An antibody Fv against UPF0102 protein Spith_1087

An arginine on a strand of UPF0102 protein Spith_1087, from Spirochaetaceae, lies where the heavy and light CDR3 loops of the starting Fv converge, with hydrophobic patches on either side. None of these binders has been made or assayed, and all structures and binding effects are computed.

Target sequence: MNRRAQGARGEEQAVSYLLAEGYRILERNFTGSAGEVDIIAVRGRTLVFVEVKSWKGFGMSDLEYALSPRKKERIVRTAREFLLRGGFDEERFDIRFDVVFIGRSGEVRHIPAAFDGTEDGTDCSGD

Starting Fv: VH: QVQLKESGPDLVQPSQTLSLTCTVSGFSLTKYNVHWVRQPPGKGLEWVGTLHKDGIPFYNSALKSRLSISRDTSKNQVFLKLSSLETEDTAMYYCTRSTERMPKDHGMDYWGQGTSVTVSS VL: DIQMTQTTSSLSASLGDRVTFSCRASQDVLGFLNWYQQKPDGTVKLLIFYAKNLESGVPSRFSGSGSGTDYSLTIANLEQEDFATYFCQQNLDNSYTFGSGTKLEIK

Co-folded model of the target and the binder:
Amino acid sequence: MNRRAQGARGEEQAVSYLLAEGYRILERNFTGSAGEVDIIAVRGRTLVFVEVKSWKGFGMSDLEYALSPRKKERIVRTAREFLLRGGFDEERFDIRFDVVFIGRSGEVRHIPAAFDGTEDGTDCSGD
Amino acid sequence: QVQLKESGPDLVQPSQTLSLTCTVSGFSLTKYNVHWVRQPPGKGLEWVGTLHKDGIPFYNSALKSRLSISRDTSKNQVFLKLSSLETEDTAMYYCTRSTERMPKDHGMDYWGQGTSVTVSS
Amino acid sequence: DIQMTQTTSSLSASLGDRVTFSCRASQDVLGFLNWYQQKPDGTVKLLIFYAKNLESGVPSRFSGSGSGTDYSLTIANLEQEDFATYFCQQNLDNSYTFGSGTKLEIK
Repeated sequence: MNRRAQGARGEEQAVSYLLAEGYRILERNFTGSAGEVDIIAVRGRTLVFVEVKSWKGFGMSDLEYALSPRKKERIVRTAREFLLRGGFDEERFDIRFDVVFIGRSGEVRHIPAAFDGTEDGTDCSGD
Repeated sequence: QVQLKESGPDLVQPSQTLSLTCTVSGFSLTKYNVHWVRQPPGKGLEWVGTLHKDGIPFYNSALKSRLSISRDTSKNQVFLKLSSLETEDTAMYYCTRSTERMPKDHGMDYWGQGTSVTVSS
Repeated sequence: DIQMTQTTSSLSASLGDRVTFSCRASQDVLGFLNWYQQKPDGTVKLLIFYAKNLESGVPSRFSGSGSGTDYSLTIANLEQEDFATYFCQQNLDNSYTFGSGTKLEIK
């Protein structure tokens, strides 16, 4: 199975997990000018932007470093583009950024609110 | 060119299982959700269940214990099975799909003509 | 499941009138609300999606409004073809609940 097929299988497992947890899938593989978001979903009042990561034998505690500050920034900017282009009233939603890890055996680890959507809060002091 | 057509028996007895087929054309079952909606005589529309494009079914909570929705993507068919029939299950049964044109555009845009089912002893 | 309430079962109106249909959700549906028309022959047509967006091919005399739990469909300048039954439906979750419908009858 090539890398593209493996990535697609992992994303399908993430979608199935989210559907089983009561999420409605709004969009998959949304590509904006700043980057892409793997899955966009809603449950209740929460609009969620999900990054899917494959996990192959790594310890789950180490996977929280899988997203660089730059990658997080690109996801947040891409999410803003989605909201603007779709005409969503973001004031009515709780916006959340999640990570879903898919393990070698198909196990799923969902990390809700994996990072904050405020770009200023993570980098403003470093320069 | 998008079409949905319901087929199955028009008369069934209480306690039996209703089996309906929705045959689709002009779109892929892996790209659109397909729904079953029914309408008892003189009453409104009632959502029965949905088969999500990823193959996962969702059911009206009142019917869930008696209901099964599945598909055969190679035959372009979605199936409804409703067991332990009651006279209250008498209705026009429709299949319909959700549009997928935009993230917010998930309305039921194409409907079958419906098939009439009477549950009577 | 989210409950959708249409308290008015029927309305009477004349050609050229302006009519408004009401729909209330048991919880905030965040604009994920659709309107459908069912003709007397049973034909069902999507009119409005996501509360306010007109489906392609639907006349501009139809409009949707509302937010939160309260939504409305309005027909301006009522025409002969508009005498039908109107249903609201939420689709925020994977439970696609309809209201009971409001029948529009010619006066």

Numbering is sequential along each chain. Binder residues are marked heavy or light, and unmarked residues are the target's. The central arginine is R24. The heavy chain also reaches the helix bearing S16 and L19, while the light chain covers V42, R45, R92 and F93. Each design is made from, and compared with, the best so far, called the template.

For the binder carrying light N94V, predicted association with the target is strongly disfavored relative to the template. This CDR-L3 asparagine hydrogen-bonds to the backbone of Y23, and with valine no reliable binding mode emerges. Valine has no polar side-chain group, so losing that bond is a likely cause.

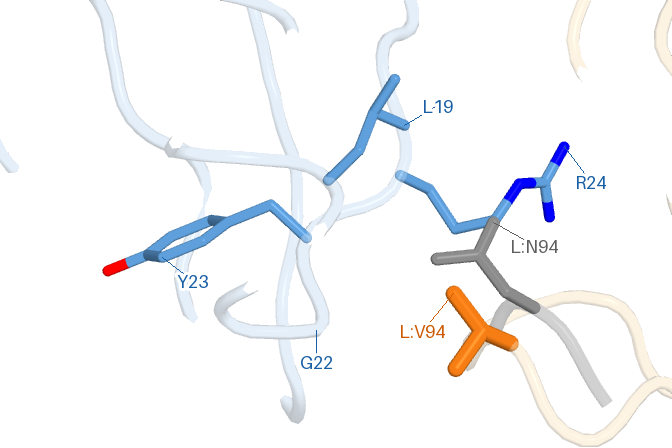
Light N94V near target Y23 and R24, with the old side chain gray, the new one orange and target residues blue. Each close-up shows one of several predicted models, with close polar atoms joined by dashes; the description keeps to bonds found in a majority of the models.

In the heavy K104Y + light L30I + light D93T variant, predicted recognition of the target is far poorer than in the template. Heavy K104 in CDR-H3 bonds to the G86 backbone and lies against F88, light L30 in CDR-L1 rests on R45, R92 and F93, and light D93 only grazes R24. The variant cannot be placed with confidence, and no single mutation can be blamed.

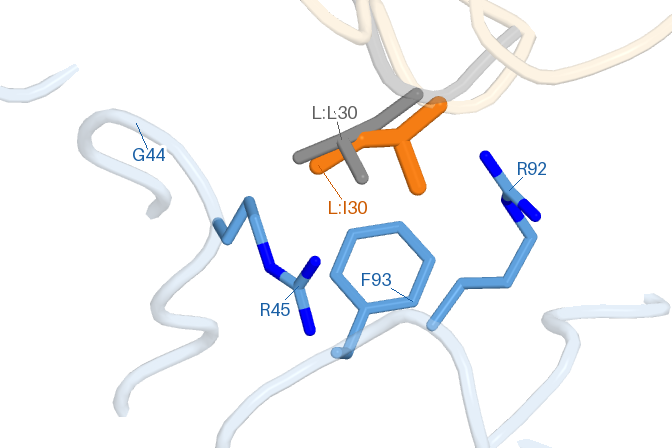
Light L30I with target R45, R92 and F93.

With the template as the baseline, heavy F58R sharply lowers predicted affinity. The CDR-H2 phenylalanine sits against the helical L19, whereas arginine hydrogen-bonds to that residue's backbone. Light F32 also picks up F88. Apparently neither gain makes up for the lost nonpolar cover over the leucine.

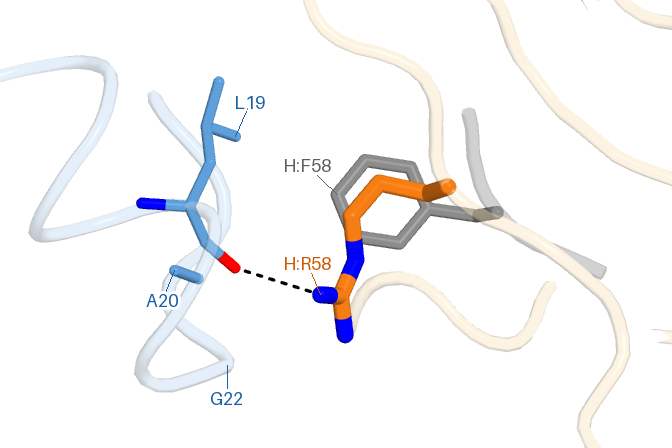
Heavy F58R beside target L19 and A20.

Assuming the binder acquires light F32A + light N91T, the complex is expected to be much less stable. Light F32 in CDR-L1 spans R24, L26 and F93, and light N91 in CDR-L3 lies along R24, bonding to it through its own backbone. The variant's orientation is uncertain. Alanine probably leaves a gap where the ring was, though its effect is not separated from the threonine's.

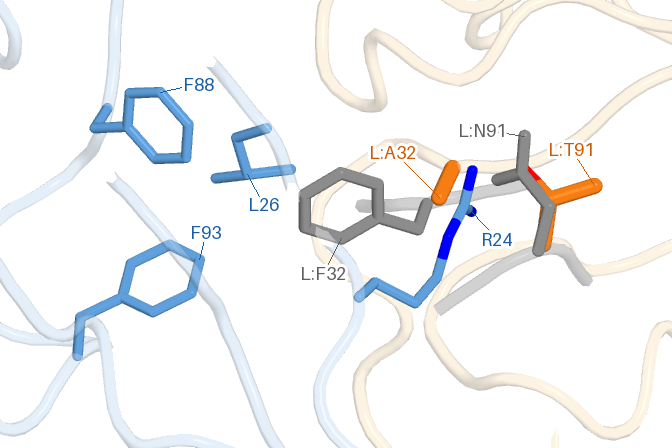
Light F32A + light N91T around target R24, L26 and F93.

As a result of heavy P103W + light N91F + light N94D, much predicted affinity is lost. The original residues contact F82, R24 and the Y23 backbone, respectively, and the replacements yield no dependable complex. The large rings may crowd the interface, and aspartate cannot donate a side-chain hydrogen bond as asparagine can, but these explanations remain entangled.

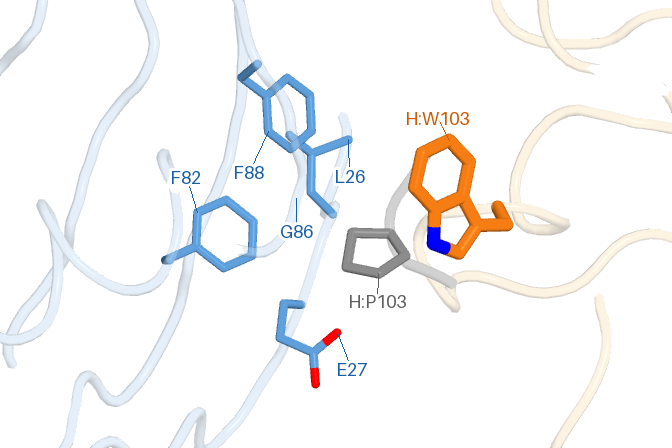
Heavy P103W, laid onto the earlier design's pose, near target L26, F82 and F88.

For the binder carrying heavy H52Q + heavy I56S + heavy F58L, modelled association is heavily disfavored. All three original CDR-H2 side chains gather around L19, with heavy I56 also touching S16. No settled arrangement is found for the variant. Removing both rings and making the isoleucine small and polar plausibly dismantles the pocket around L19.

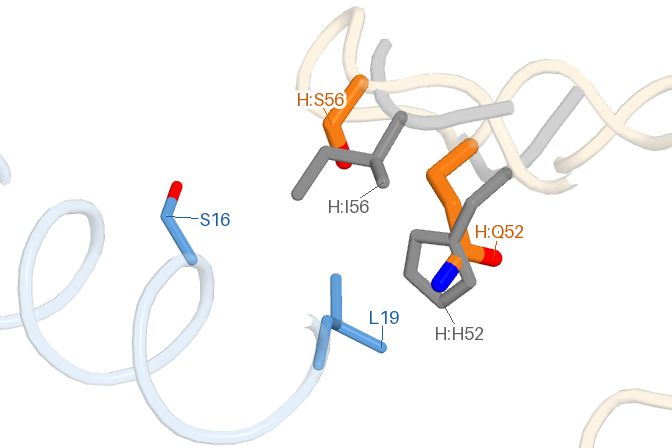
Heavy I56S + heavy H52Q facing target S16 and L19.

In the heavy F58Y + light N91K + light L92A variant, computed recognition is much poorer. The mutated positions normally meet L19, R24 and V42, respectively, but the new contacts cannot be read reliably. Lysine would bring positive charge to R24 and alanine would cover less of V42, so the result says little about tyrosine itself.

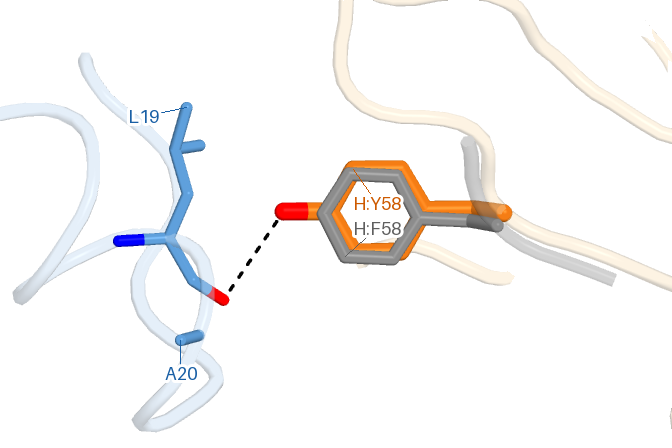
Heavy F58Y next to target L19 and A20.

Against the template, heavy K104W + light L30D + light N94I greatly lowers predicted affinity. Again there is no trustworthy docking. Tryptophan replaces the lysine bonded to G86, aspartate puts charge where leucine lay against F93, and isoleucine cannot reproduce the side-chain bond to Y23. That last loss may suffice, judging from light N94V.

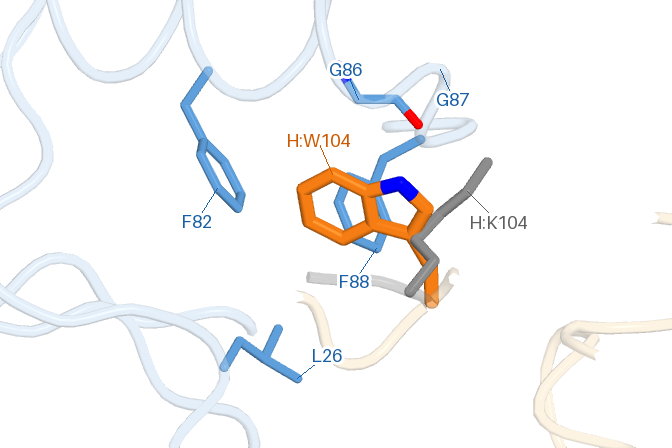
Heavy K104W, laid onto the earlier design's pose, near target G86 and F88.

Assuming the binder acquires heavy E100D + heavy P103L, the complex is predicted to be more stable. In CDR-H3, heavy E100 has no persistent partner, while the shorter aspartate touches I25. Proline meets only F82, but leucine reaches F30, F82 and R85, and its backbone bonds to E27. Heavy M102 now lies against L26 and pairs with it backbone to backbone.

Leucine has the backbone NH that proline lacks, which may help the loop align with the target's strand, although neither mutation is tried alone. The gain comes despite heavy K104 no longer resting on G86 and heavy K53 approaching the like-charged R28. This design becomes the template.

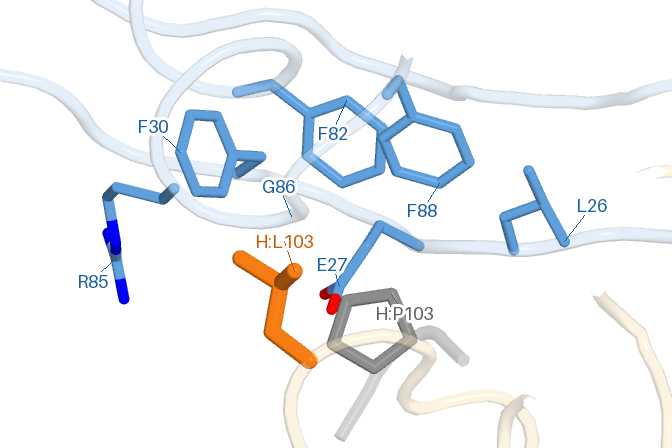
Heavy P103L among target E27, F30, F82 and R85.

As a result of heavy R101I + light N94R, predicted affinity drops steeply. Heavy R101 only brushes L26 and E27, while light N94 bonds to Y23 and leans on R24. The variant has no well-defined position on the target. Displacing that asparagine with a positive charge beside R24 is the likelier problem, though the isoleucine may contribute.

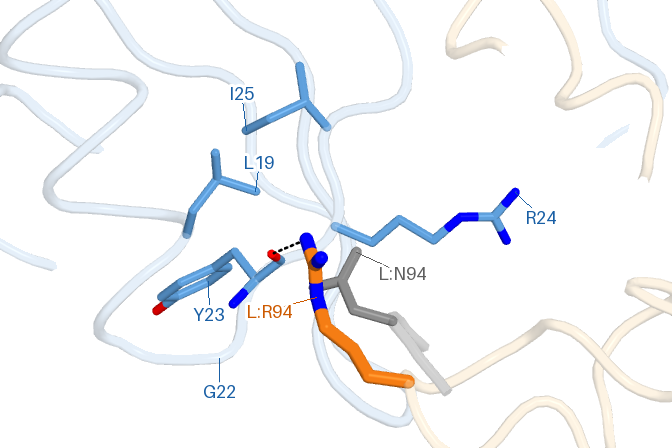
Light N94R near target Y23 and R24.

For the binder carrying light L30Q + light L92F, predicted association is strongly disfavored. Light L30 covers R45, R92 and F93, and light L92 covers V42. The variant's placement is unresolved. Glutamine may be too polar for the first patch, or phenylalanine too bulky for the second.

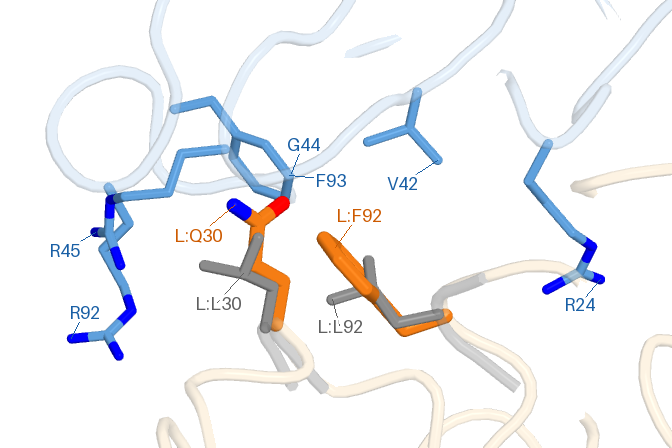
Light L30Q + light L92F, laid onto the earlier design's pose, with target V42, R45, R92 and F93.

In the heavy D54V variant, predicted recognition is improved over the template. This CDR-H2 aspartate forms a salt bridge with R28 in the starting Fv, but in the template it merely skims V15. Valine settles against E12 and V15, while light L30 loses touch with R92. A compact nonpolar group probably suits this helix face better than an unpaired negative charge near E12. The mutation is carried forward.

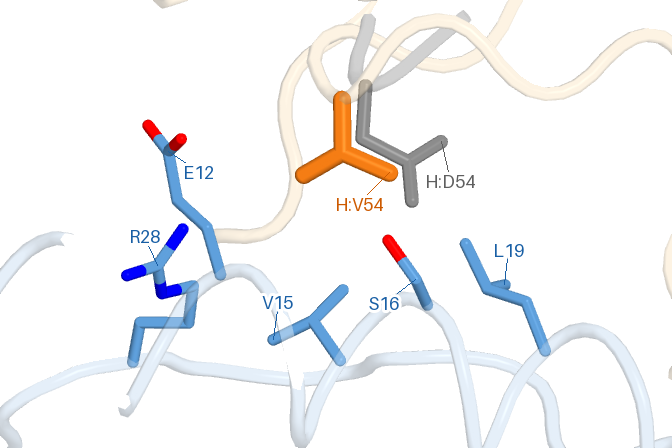
Heavy D54V with target E12, V15 and R28.

Taking the template as the baseline, heavy I56V + heavy M102F + heavy K104E raises predicted affinity. Valine keeps the isoleucine's contacts with S16 and L19. Phenylalanine, like methionine, nestles against L26, F82 and F88 and makes backbone bonds to L26 and E27. Neither residue at heavy 104 has a lasting partner. Light F32 gains F88, and heavy H106 loses its hydrogen bond to R24.

These contacts do not clearly explain the gain, though a ring may fill the aromatic patch better. All three mutations enter the template.

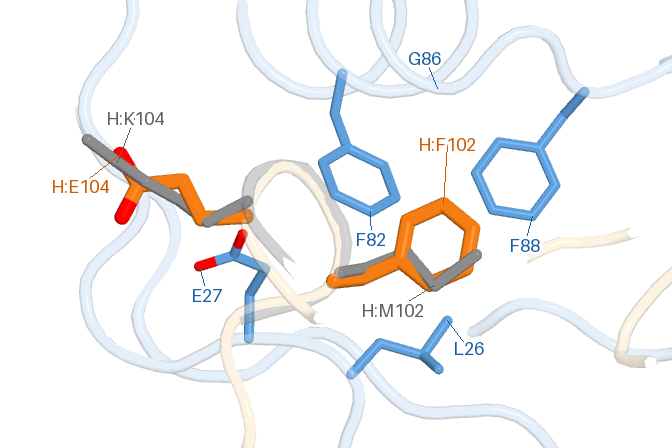
Heavy M102F + heavy K104E near target L26, F82 and F88.

Assuming the binder acquires heavy K53S + heavy T99V + light N91D, the modelled complex is more stable. Light D91 retains the asparagine's backbone bond and close fit to R24, and turns a side-chain hydrogen bond into a salt bridge. Heavy S53, like the lysine, hardly reaches R28, but it removes a positive charge from that neighborhood. Heavy 99 makes no regular contact either way. Better charge matching is a reasonable inference, without credit to any one mutation. This design is the new template.

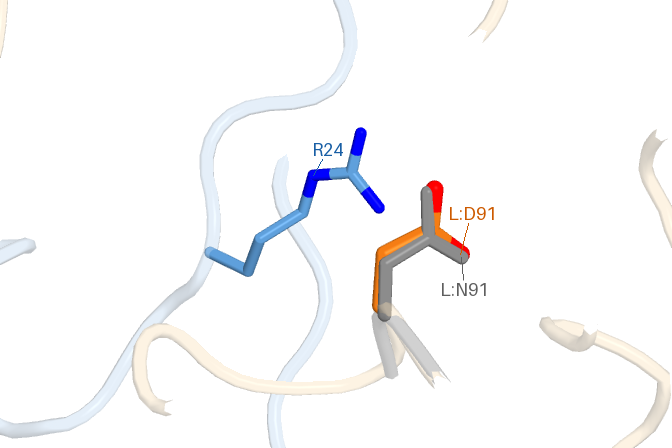
Light N91D facing target R24.

As a result of heavy V54Y + heavy D100Y + light D91Q, predicted affinity is lost. Heavy Y54 keeps V15 and bonds to R28, but gives up E12 and S16. Heavy Y100 still touches I25. Light Q91 keeps the backbone bond to R24 without the salt bridge.

Heavy R101 gains a salt bridge to E27 and contacts with R28, but loses its backbone pairing with L26. Heavy V56 leaves S16, and light Y50 leaves F88. The new polar contacts apparently do not repay these losses, and the template stays.

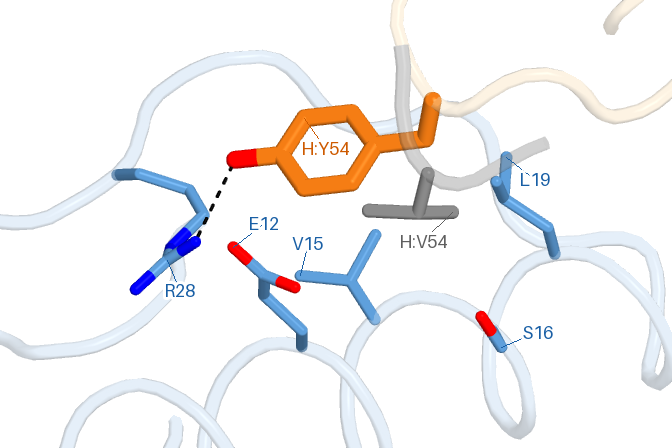
Heavy V54Y with target E12, V15, S16 and R28.

The best design overall carries heavy K53S + D54V + I56V + T99V + E100D + M102F + P103L + K104E, together with light N91D. Its interface is modelled with confidence, and it is predicted to bind far better than the starting Fv.

Final Fv: VH: QVQLKESGPDLVQPSQTLSLTCTVSGFSLTKYNVHWVRQPPGKGLEWVGTLHSVGVPFYNSALKSRLSISRDTSKNQVFLKLSSLETEDTAMYYCTRSVDRFLEDHGMDYWGQGTSVTVSS VL: DIQMTQTTSSLSASLGDRVTFSCRASQDVLGFLNWYQQKPDGTVKLLIFYAKNLESGVPSRFSGSGSGTDYSLTIANLEQEDFATYFCQQDLDNSYTFGSGTKLEIK

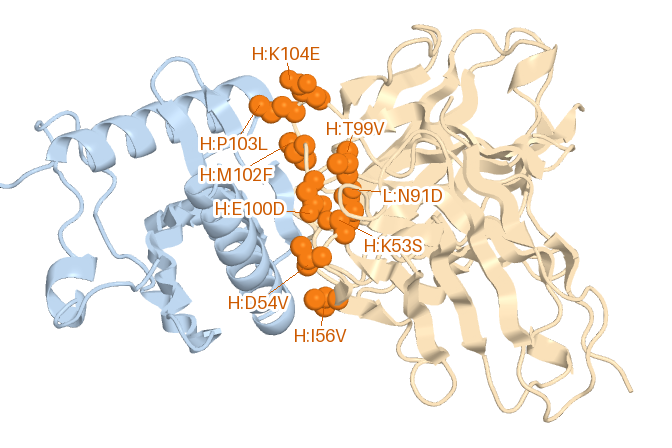
The final complex, with the target pale blue, the binder pale orange and side chains that differ from the start as orange spheres.

The predictions favor a CDR-H3 whose backbone at heavy 101 to 103 bonds to L26 and E27, with phenylalanine at heavy 102 and leucine at heavy 103 filling the patch around F82. On the helix bearing V15 and L19, they favor compact nonpolar side chains at heavy 54 and 56, with the rings of heavy H52 and F58 retained. Near R24, they favor aspartate at light 91 and asparagine at light 94 for the Y23 backbone. Light L30, F32, Y50 and L92 supply the remaining hydrophobic cover, and light D28 pairs with R45 and R92.

The clearest things to avoid, on these predictions, are valine in place of light N94 and arginine in place of heavy F58. Positive charge beside R24 and smaller or more polar replacements for the light chain's hydrophobic residues also look unfavorable, though that evidence comes only from combined mutations.